The target was the FKBP-type peptidyl-prolyl isomerase domain of trigger factor from Prochlorococcus marinus. Its site consisted mostly of loops, with a few adjoining strand residues, and the binder was an antibody Fv.

Target sequence: GDVAVVSFEGKFTDNNSPIEGGNSDSMDIELEKGQMIPGFVEGIIGMNINDEKTVECTFPKDYPQEDARNRKAKFDIKVKDLKTRELP

Starting Fv: VH: QVQLVQSGAEVKKPGASVKVSCKASGYTFILGAIHWVRQAPGQGLEWMGRIYPKKGTTKYAPRLQDRVTMTRDTSTSTVYMELSSLRSEDTAVYYCARSDLFSMDYWGQGTTVTVSS VL: DVVMTQSPLSLPVTLGQPASISCKSSQSLQLSNGFNLLNWFQQRPGQSPRRLIYWATNRASGVPDRFSGSGSGTDFTLKISRVEAEDVGVYYCMQDLQSPYTFGQGTRLEIK

Predicted complex (target, then binder):
């Protein structure tokens, strides 16, 4: 499948605080390597439906959300579904 | 299902204030930012500001910062946008929109505010 | 403020033909790691805006493959490979690198 449907919960590793905007109950992720927070999509590749994984990422130094800049994060990810992209 | 439901249409006179509500459901309210974007008749989109509901932290567009206030009530999962000292050019459809890590992903249905004498 | 300039502002297209919309920013939208904070939204007649593309190239959930985004820095493009009747509406680019977040003027796509 070209698309994973995931849920995830993101926290900063230094103080275990939630990342604002860093949670989703359902999000479609294209599994091709894309422009996302480094490591996030790469961490999902190869997962099966109902797999759970914690992926570690680091926000870039110039990220717009100032309190996230250069901070390490962990994302607890669960794959809810795997889909093939459809063209009408 | 993520859903943002806004309060109904308003008709106001110049100089008055309007307060538009946006009730969120289908996700964890305090973990997603809420933006307000307006659209004057026949015009494009204008970003007004955003609120992070957990702490109530806001950022406003400089053009509006003296007249706009955004607040939230976490017990009802509702965000409010209040615009004071209304002018005829504030006539617009006002949208609330949630954002994830990337951008605004779910939008409310819009609230028409008409300012006329 | 970052000024976003779209062209064309009006885009009549024959069904099944490709469409291309340009968006230029007054400042680079590129982060140090190469990511571009440029988004595309679609507003169908009478509806709220809908996210199409985030971070220049990533299709949002539920968006058909015929939509693609490209570009970097200050020059970005939204393409529709084969226009369908449901694609009628106004398309906006938006930057969210620098507050205030700003939109392009919109491109009205119509079927001729």
């Amino acid at each position: 499948g070209d698309v994973a449907v995931v849920s995830f919960e993101g926290k900063f590793t230094d103080n275990n605080s939630p990342i604002e905007g860093g949670n989703s109950d359902s999000m479609d992720i294209e599994l091709e390597k894309g422009q996302m927070i480094p490591g996030f999509v790469e961490g999902i590749i190869g997962m099966n439906i109902n797999d759970e994984k914690t992926v570690e990422c680091t926000f870039p130094k110039d990220y717009p959300q100032e309190d996230a800049r250069n901070r390490k994060a962990k994302f607890d990810i669960k794959v809810k579904d795997l889909k093939t992209r459809e063209l009408p | 299902q993520v859903q943002l439901v806004q309060s109904g249409a308003e008709v106001k006179k110049p100089g008055a204030s309007v307060k538009v509500s946006c009730k969120a459901s289908g996700y964890t309210f305090i973990l997603g930012a809420i933006h307000w974007v307006r659209q004057a008749p026949g015009q494009g989109l204008e970003w007004m500001g955003r609120i992070y509901p957990k702490k109530g932290t806001t950022k406003y567009a400089p053009r509006l910062q003296d007249r706009v206030t955004m607040t939230r009530d976490t017990s009802t999962s509702t965000v409010y946008m209040e615009l004071s000292s209304l002018r005829s050019e504030d006539t617009a459809v006002y949208y609330c929109a949630r954002s994830d890590l990337f951008s605004m992903d779910y939008w409310g249905q819009g609230t028409t505010v008409t300012v006329s004498s | 403020d970052v000024v976003m300039t779209q062209s064309p502002l009006s885009l009549p297209v024959t069904l099944g033909q490709p469409a291309s919309i340009s968006c230029k920013s007054s400042q680079s939208l590129q982060l140090s790691n190469g990511f571009n904070l440029l988004n595309w939204f679609q507003q169908r007649p009478g509806q709220s805006p809908r996210r199409l593309i985030y971070w220049a190239t990533n299709r949002a959930s539920g968006v058909p493959d015929r939509f693609s985004g490209s570009g970097s820095g200050t020059d970005f493009t939204l393409k529709i490979s084969r226009v369908e009747a449901e694609d009628v509406g106004v398309y906006y680019c938006m930057q969210d690198l620098q507050s205030p977040y700003t939109f392009g003027q919109g491109t009205r796509l119509e079927i001729k």

No experiment stands behind these structures or binding outcomes; all are computed predictions. Residues are numbered sequentially along each chain, not by an antibody scheme.

In the starting model, the heavy chain met the target loop from Glu20 to Asn23, and CDR-H3 also reached target Met27, Met36, Tyr63 and Phe75. The light chain covered the target loops around Gln35 and Asp62 and the strand carrying Asp28 and Glu30. This design was the first running best.

## Step 1: heavy-chain Leu31Ser

Heavy-chain Leu31, in CDR-H1, lay against target Asn23 and made a backbone-to-backbone hydrogen bond with Gly21. The Leu31Ser variant was predicted to bind neither more nor less strongly than the running best and was set aside. Serine lost the packing but kept the hydrogen bond, suggesting that the main chain mattered more here.

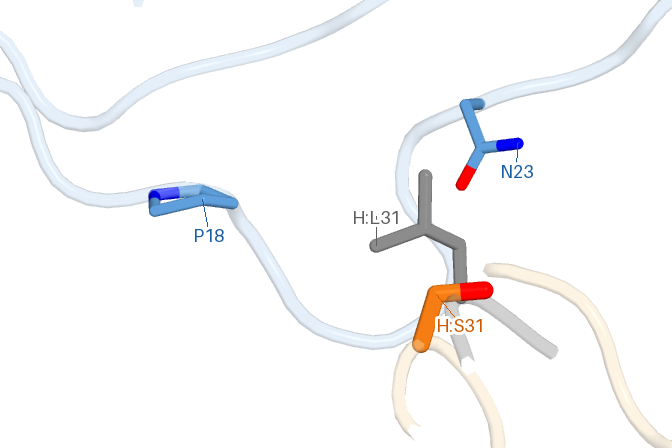
Heavy-chain Leu31Ser, with the old side chain gray, the new one orange, and target Pro18 and Asn23 blue. Here and below, any dashes link polar atoms that lie close in one sampled model; the text counts only contacts that most of the models share.

## Step 2: light-chain Asn58Phe

In CDR-L2, light-chain Asn58 hydrogen-bonded to the backbone of target Gln35. With Asn58Phe in place, the binder was predicted to underperform the running best, which stood. The variant could not be placed reliably on the target. A phenyl ring cannot replace the amide's hydrogen bond, a plausible reason for the loss.

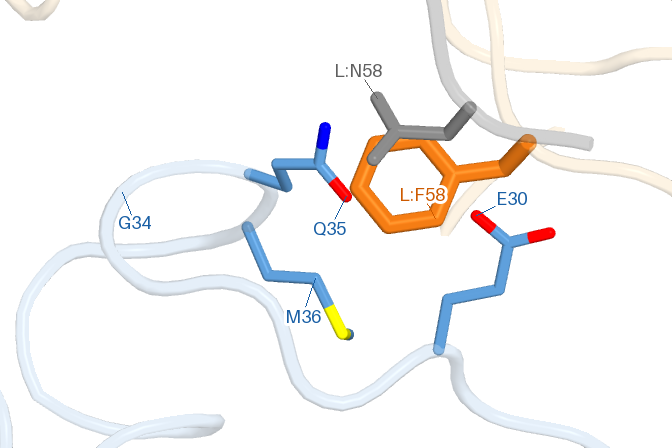
Light-chain Asn58Phe beside target Glu30, Gly34, Gln35 and Met36.

## Step 3: light-chain Ser61Lys

Light-chain Ser61, also in CDR-L2, rested against target Asp28. Ser61Lys left predicted binding essentially unchanged and was not kept. Lysine retained that contact and hydrogen-bonded to target Ser26, while light-chain Thr57 gained a bond to target Gln35. Such polar contacts may only repay the cost of displacing water.

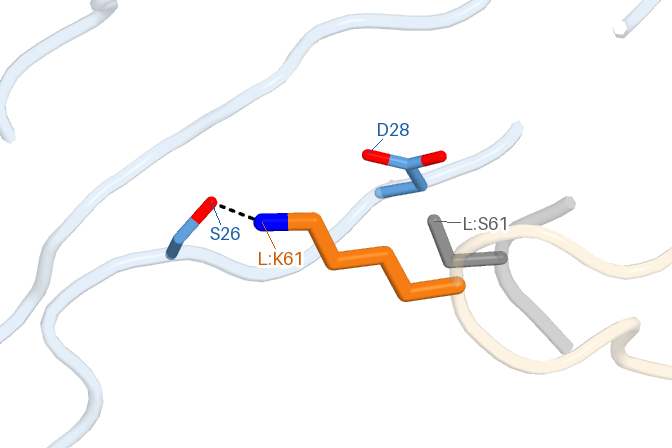
Light-chain Ser61Lys with target Ser26 and Asp28.

## Step 4: light-chain Asn33Glu/Phe35Met

In CDR-L1, light-chain Asn33 touched target Pro60, and light-chain Phe35 lay across target Gln35, Met36 and Pro38. The Asn33Glu/Phe35Met variant was predicted to be much the stronger binder and became the running best.

Both new side chains contacted target Pro38 and Pro60, and the methionine also retained Gln35. Nearby, light-chain Leu31 reached target Pro60, light-chain Asn36 made a backbone hydrogen bond to target Gln35, and light-chain Trp55 met target Ile37. A flexible methionine and a longer polar neighbor may have let the loop settle more closely, but neither mutation was tested alone.

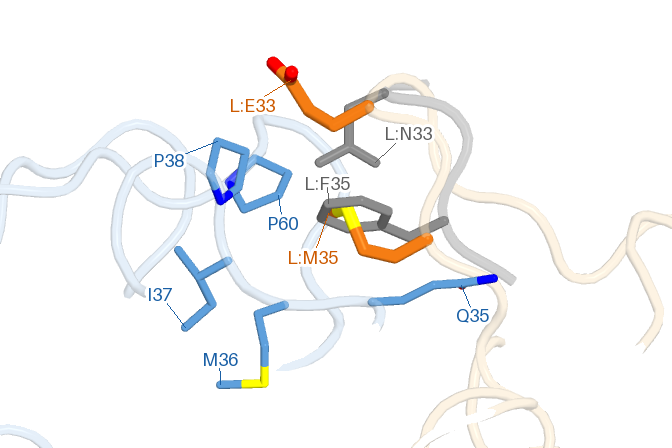
Light-chain Asn33Glu/Phe35Met with target Gln35, Met36, Ile37, Pro38 and Pro60.

## Step 5: light-chain Leu97Arg

Light-chain Leu97, in CDR-L3, only grazed target Pro64. With Leu97Arg in place, the binder was predicted to outbind the running best, and the mutation was carried forward. Arginine formed a salt bridge with target Asp62, probably helping because it had the length and charge to engage a carboxylate that leucine could not. Elsewhere, light-chain Ser81 gained contact with target Pro88, and light-chain Leu31 left target Pro60.

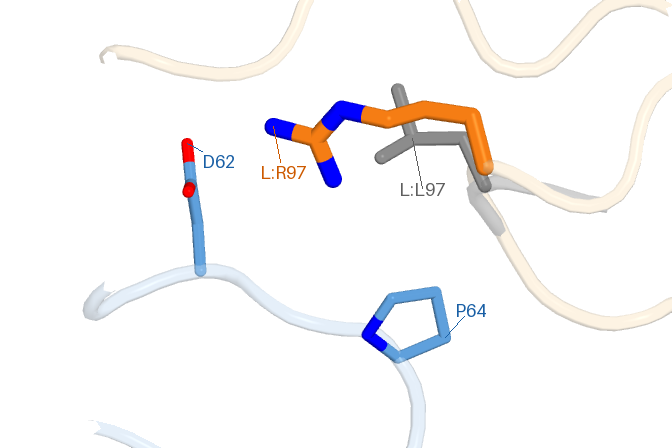
Light-chain Leu97Arg near target Asp62 and Pro64.

## Step 6: light-chain Asn58Asp

Light-chain Asn58 now touched target Gly34 as well as bonding to the Gln35 backbone. Asn58Asp greatly weakened predicted binding and was dropped. No dependable structure emerged, but aspartate is nearly the same size and lacks the amide donor. Taken with the phenylalanine result, this suggests that the position needed to donate a hydrogen bond, and the added charge may have compounded the loss.

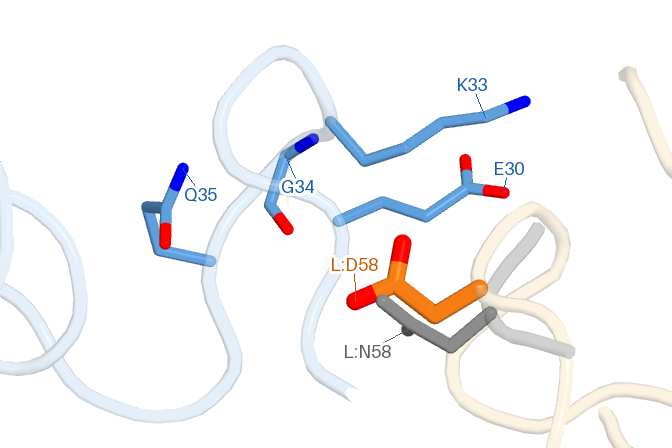
Light-chain Asn58Asp with target Glu30, Lys33, Gly34 and Gln35.

## Step 7: light-chain Tyr54Val

Light-chain Tyr54, a framework residue, hydrogen-bonded to the backbone of target Asp28. The Tyr54Val variant was computed to be the weaker binder, so tyrosine stayed. Valine touched target Met27 but lost the bond. Amid other shifts, heavy-chain Leu101 lost its packing with target Gly21, and light-chain Trp55 with target Gln35. The large ring may have helped support the surrounding interface.

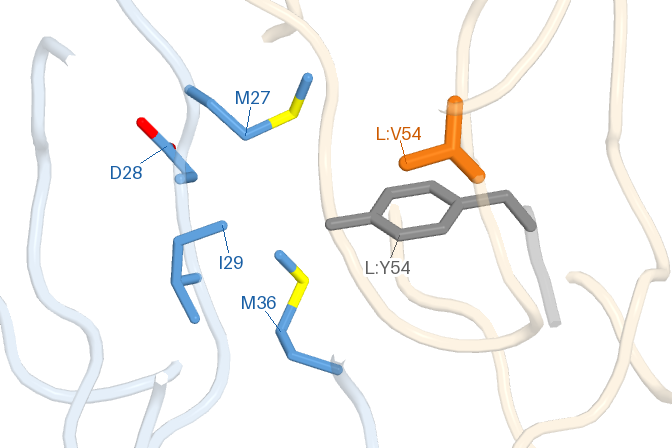
Light-chain Tyr54Val beside target Met27, Asp28, Ile29 and Met36.

## Step 8: heavy-chain Leu31Tyr/light-chain Tyr101Met

Heavy-chain Leu31 contacted target Pro18 and bonded to Gly21, while light-chain Tyr101, in CDR-L3, brushed target Pro64. With Leu31Tyr/Tyr101Met in place, the binder was predicted to fall short of the running best, and neither was kept. The new tyrosine held the backbone bond but lost Pro18, and the methionine found no consistent partner. Either mutation could have been responsible.

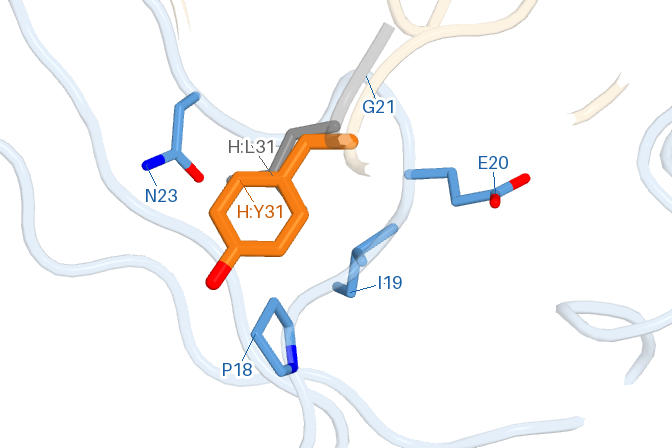
Heavy-chain Leu31Tyr with target Pro18, Ile19, Glu20, Gly21 and Asn23.

## Step 9: heavy-chain Phe102Ile

Heavy-chain Phe102, in CDR-H3, sat against target Met27 and Met36. Phe102Ile weakened modelled binding and was discarded. Isoleucine reached only Met36, and light-chain Met35 and Asn36 lost contacts with target Gln35. Aromatic rings pair well with methionine, and the smaller, branched side chain apparently could not span both.

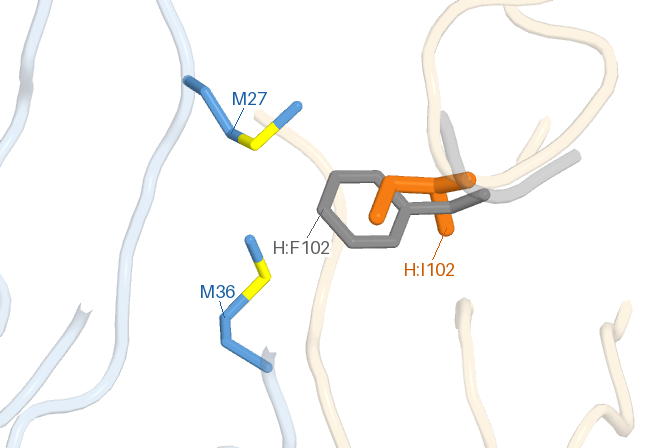
Heavy-chain Phe102Ile with target Met27 and Met36.

## Step 10: heavy-chain Ser99Gly

Heavy-chain Ser99, in CDR-H3, made only marginal contact with target Gly21. The Ser99Gly variant was predicted to bind about as well as the running best and was not adopted. Glycine remained just as peripheral, so the hydroxyl probably contributed little. A salt bridge from heavy-chain Arg50 to target Glu66 disappeared while CDR-L1 gained some packing, with no evident net effect.

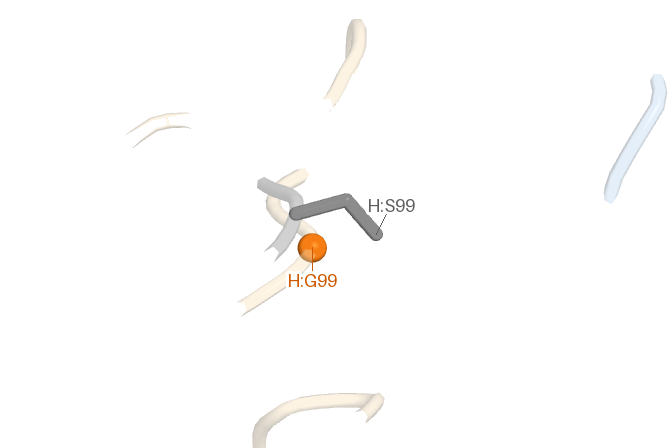
Heavy-chain Ser99Gly, with no target residue near enough to draw.

## Step 11: heavy-chain Asp100Gln/light-chain Leu31Arg

Heavy-chain Asp100, in CDR-H3, skirted target Gly21 and Met27, and light-chain Leu31, in CDR-L1, rested on target Asp62. With Asp100Gln/Leu31Arg in place, predicted binding fell far below the running best, and both were dropped. The modelled arrangement was too uncertain to explain why or to separate the mutations. Placing arginine near a target carboxylate was evidently no guarantee of a gain.

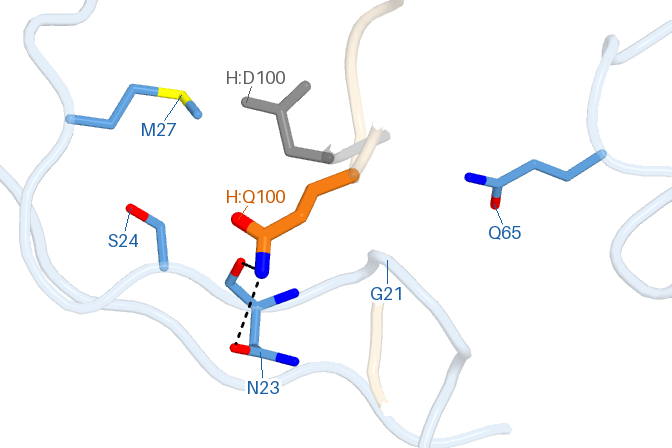
Heavy-chain Asp100Gln with target Gly21, Asn23, Ser24, Met27 and Gln65.

## Step 12: heavy-chain Gly32His

Heavy-chain Gly32, in CDR-H1, scarcely reached target Gly21. Gly32His strengthened predicted binding and joined the running best. Histidine lay against target Gly21 and Asn23 and hydrogen-bonded to the latter, apparently filling unused space with a suitably polar ring. In CDR-H2, heavy-chain Arg50 exchanged target Glu66 for Glu20, heavy-chain Lys54 met target Pro18, and heavy-chain Lys55 formed a salt bridge with target Asp67.

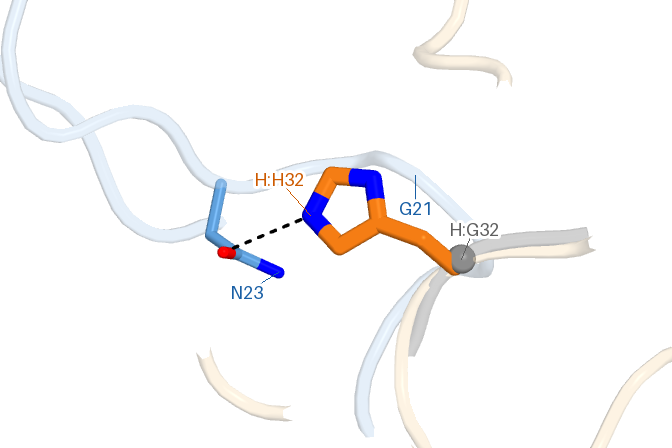
Heavy-chain Gly32His beside target Gly21 and Asn23.

## Step 13: light-chain Arg59Asn

Light-chain Arg59, in CDR-L2, made a salt bridge and a backbone hydrogen bond with target Glu30, but also lay against the like-charged target Arg85. The Arg59Asn variant was predicted to be about equal, so arginine stayed. Asparagine gave up Glu30 and hydrogen-bonded to Arg85, as did the backbone of light-chain Phe67. Lost attraction and relieved repulsion may have roughly cancelled.

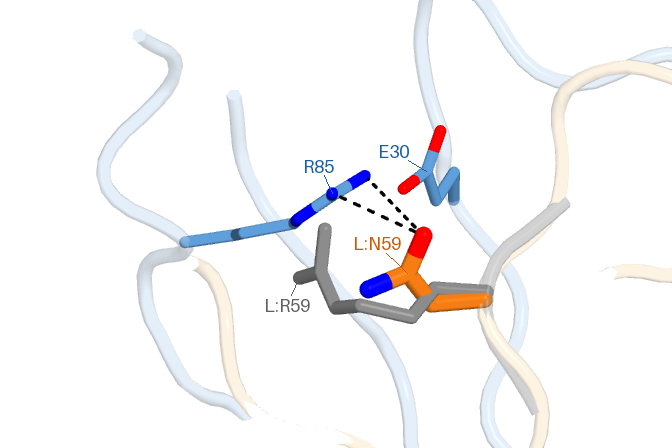
Light-chain Arg59Asn with target Glu30 and Arg85.

## Step 14: heavy-chain Leu101Tyr

Heavy-chain Leu101, in CDR-H3, nestled among target Gly21, Gly22, Phe59 and Phe75, its backbone bonding to Gly21 and Tyr63. With Leu101Tyr in place, the binder was predicted to underperform by a wide margin, and leucine was retained. Tyrosine preserved both hydrogen bonds but traded all that packing for target Ile37, and contacts from CDR-H1 and CDR-H2 were lost too. The hydrophobic recess probably could not accommodate a longer, hydroxyl-tipped ring.

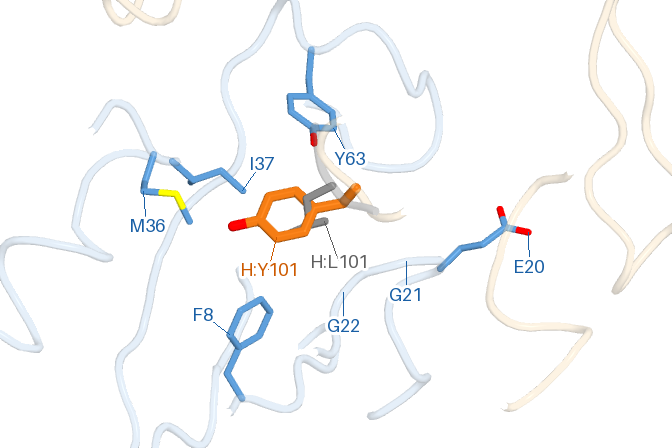
Heavy-chain Leu101Tyr among target Phe8, Gly21, Gly22, Met36, Ile37 and Tyr63.

## Step 15: heavy-chain Lys54Leu

Heavy-chain Lys54, in CDR-H2, leaned on target Pro18. Lys54Leu left computed binding much the same and was not carried forward. Leucine made only glancing contact with the proline, suggesting that neither this packing nor the positive charge counted for much.

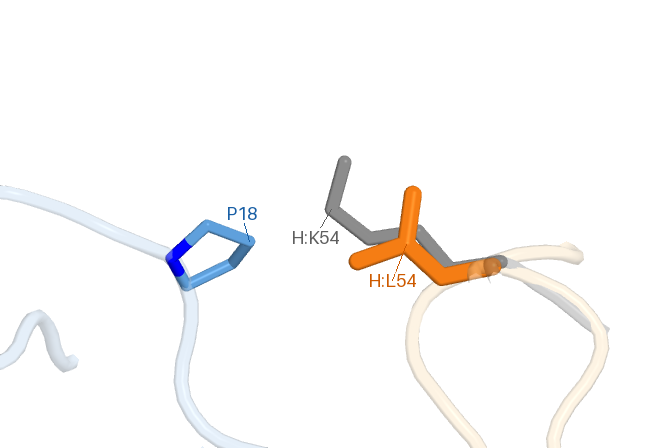
Heavy-chain Lys54Leu near target Pro18.

## Step 16: heavy-chain His32Leu

Heavy-chain His32 contacted target Gly21 and Asn23, with a hydrogen bond to Asn23. The His32Leu variant was predicted to be the weaker binder, so histidine remained. Leucine kept only Gly21, and the salt bridge from heavy-chain Lys55 to target Asp67 disappeared. Although heavy-chain Leu31 moved against Asn23, nonpolar bulk seemed a poor substitute for the hydrogen-bonding ring.

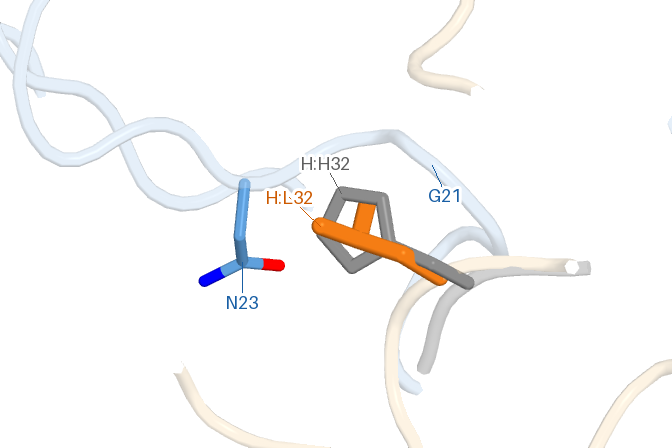
Heavy-chain His32Leu with target Gly21 and Asn23.

## Step 17: heavy-chain Lys54Tyr/light-chain Tyr54Trp

Heavy-chain Lys54 touched target Pro18, while light-chain Tyr54 by now only skimmed target Met27, Asp28, Ile29 and Met36. With Lys54Tyr/Tyr54Trp in place, the binder was predicted to match the running best, which stood. The new tyrosine kept Pro18 and the tryptophan settled against Met36, while light-chain Ser61 lost its bond to the target Asp28 backbone. Set beside the valine result, this fits a preference for aromatic bulk at light-chain position 54, though the paired mutations could have offset each other.

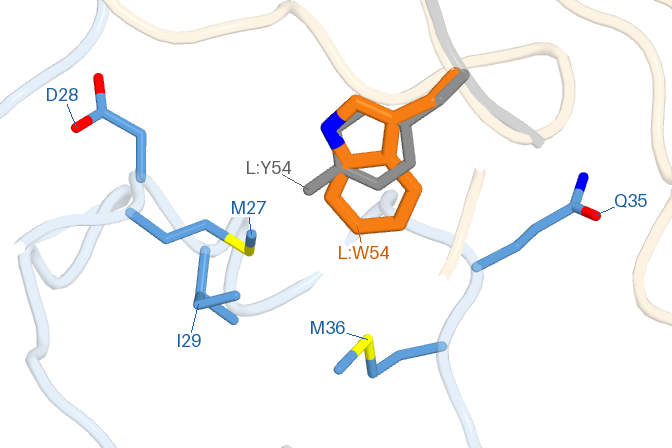
Light-chain Tyr54Trp with target Met27, Asp28, Ile29, Gln35 and Met36.

## Step 18: heavy-chain Asp100Tyr

Heavy-chain Asp100 still had only slight contact with target Gly21 and Met27. Asp100Tyr sharply weakened predicted binding and was rejected. Tyrosine reached target Phe8, Ser24 and Met27 and hydrogen-bonded to Ser24, but heavy-chain His32, Lys54 and Lys55 lost contacts with target Asn23, Pro18 and Asp67, respectively. Aspartate may have maintained the shape of CDR-H3, which would also fit the paired glutamine variant, although its target contacts do not establish this.

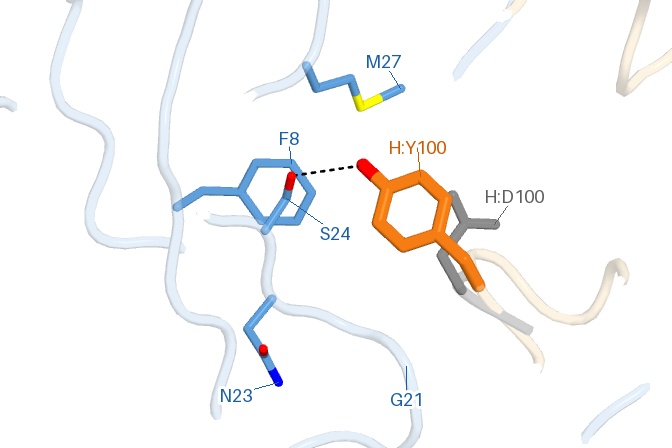
Heavy-chain Asp100Tyr with target Phe8, Gly21, Asn23, Ser24 and Met27.

## The overall best

The best design carried light-chain Asn33Glu/Phe35Met/Leu97Arg and heavy-chain Gly32His. It was predicted to bind far more strongly than the starting Fv, and its interface was modelled with confidence.

Final Fv: VH: QVQLVQSGAEVKKPGASVKVSCKASGYTFILHAIHWVRQAPGQGLEWMGRIYPKKGTTKYAPRLQDRVTMTRDTSTSTVYMELSSLRSEDTAVYYCARSDLFSMDYWGQGTTVTVSS VL: DVVMTQSPLSLPVTLGQPASISCKSSQSLQLSEGMNLLNWFQQRPGQSPRRLIYWATNRASGVPDRFSGSGSGTDFTLKISRVEAEDVGVYYCMQDRQSPYTFGQGTRLEIK

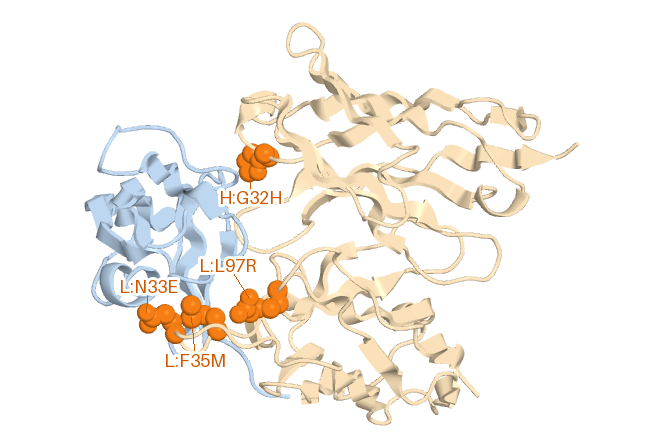
The whole final complex, with the target pale blue, the binder pale orange, and side chains that differ from the start as orange spheres.

## What this target wants

At the center of the site, the predictions favored a closely fitted hydrophobic CDR-H3: leucine at heavy-chain 101 against target Phe59 and Phe75, and phenylalanine at heavy-chain 102 across target Met27 and Met36. They also favored keeping heavy-chain Asp100 and a large aromatic at light-chain 54, despite their sparse direct contacts.

Around that center, they favored specific polar partners: histidine at heavy-chain 32 for target Asn23, asparagine at light-chain 58 for the target Gln35 backbone, and arginine at light-chain 97 for target Asp62. Light-chain Glu33 and Met35, lying over the target's Pro38 and Pro60 loops, gave the largest predicted gain as a pair.

Serine at heavy-chain 31, glycine at heavy-chain 99, and the substitutions tried at heavy-chain 54 and light-chain 59 and 61 made little predicted difference. The predictions argued against putting tyrosine at heavy-chain 100 or 101, shrinking the aromatics at heavy-chain 102 or light-chain 54, and removing the hydrogen-bonding groups at heavy-chain 32 or light-chain 58. Added contacts were not enough in themselves, particularly when they came at the expense of those made by neighboring loops.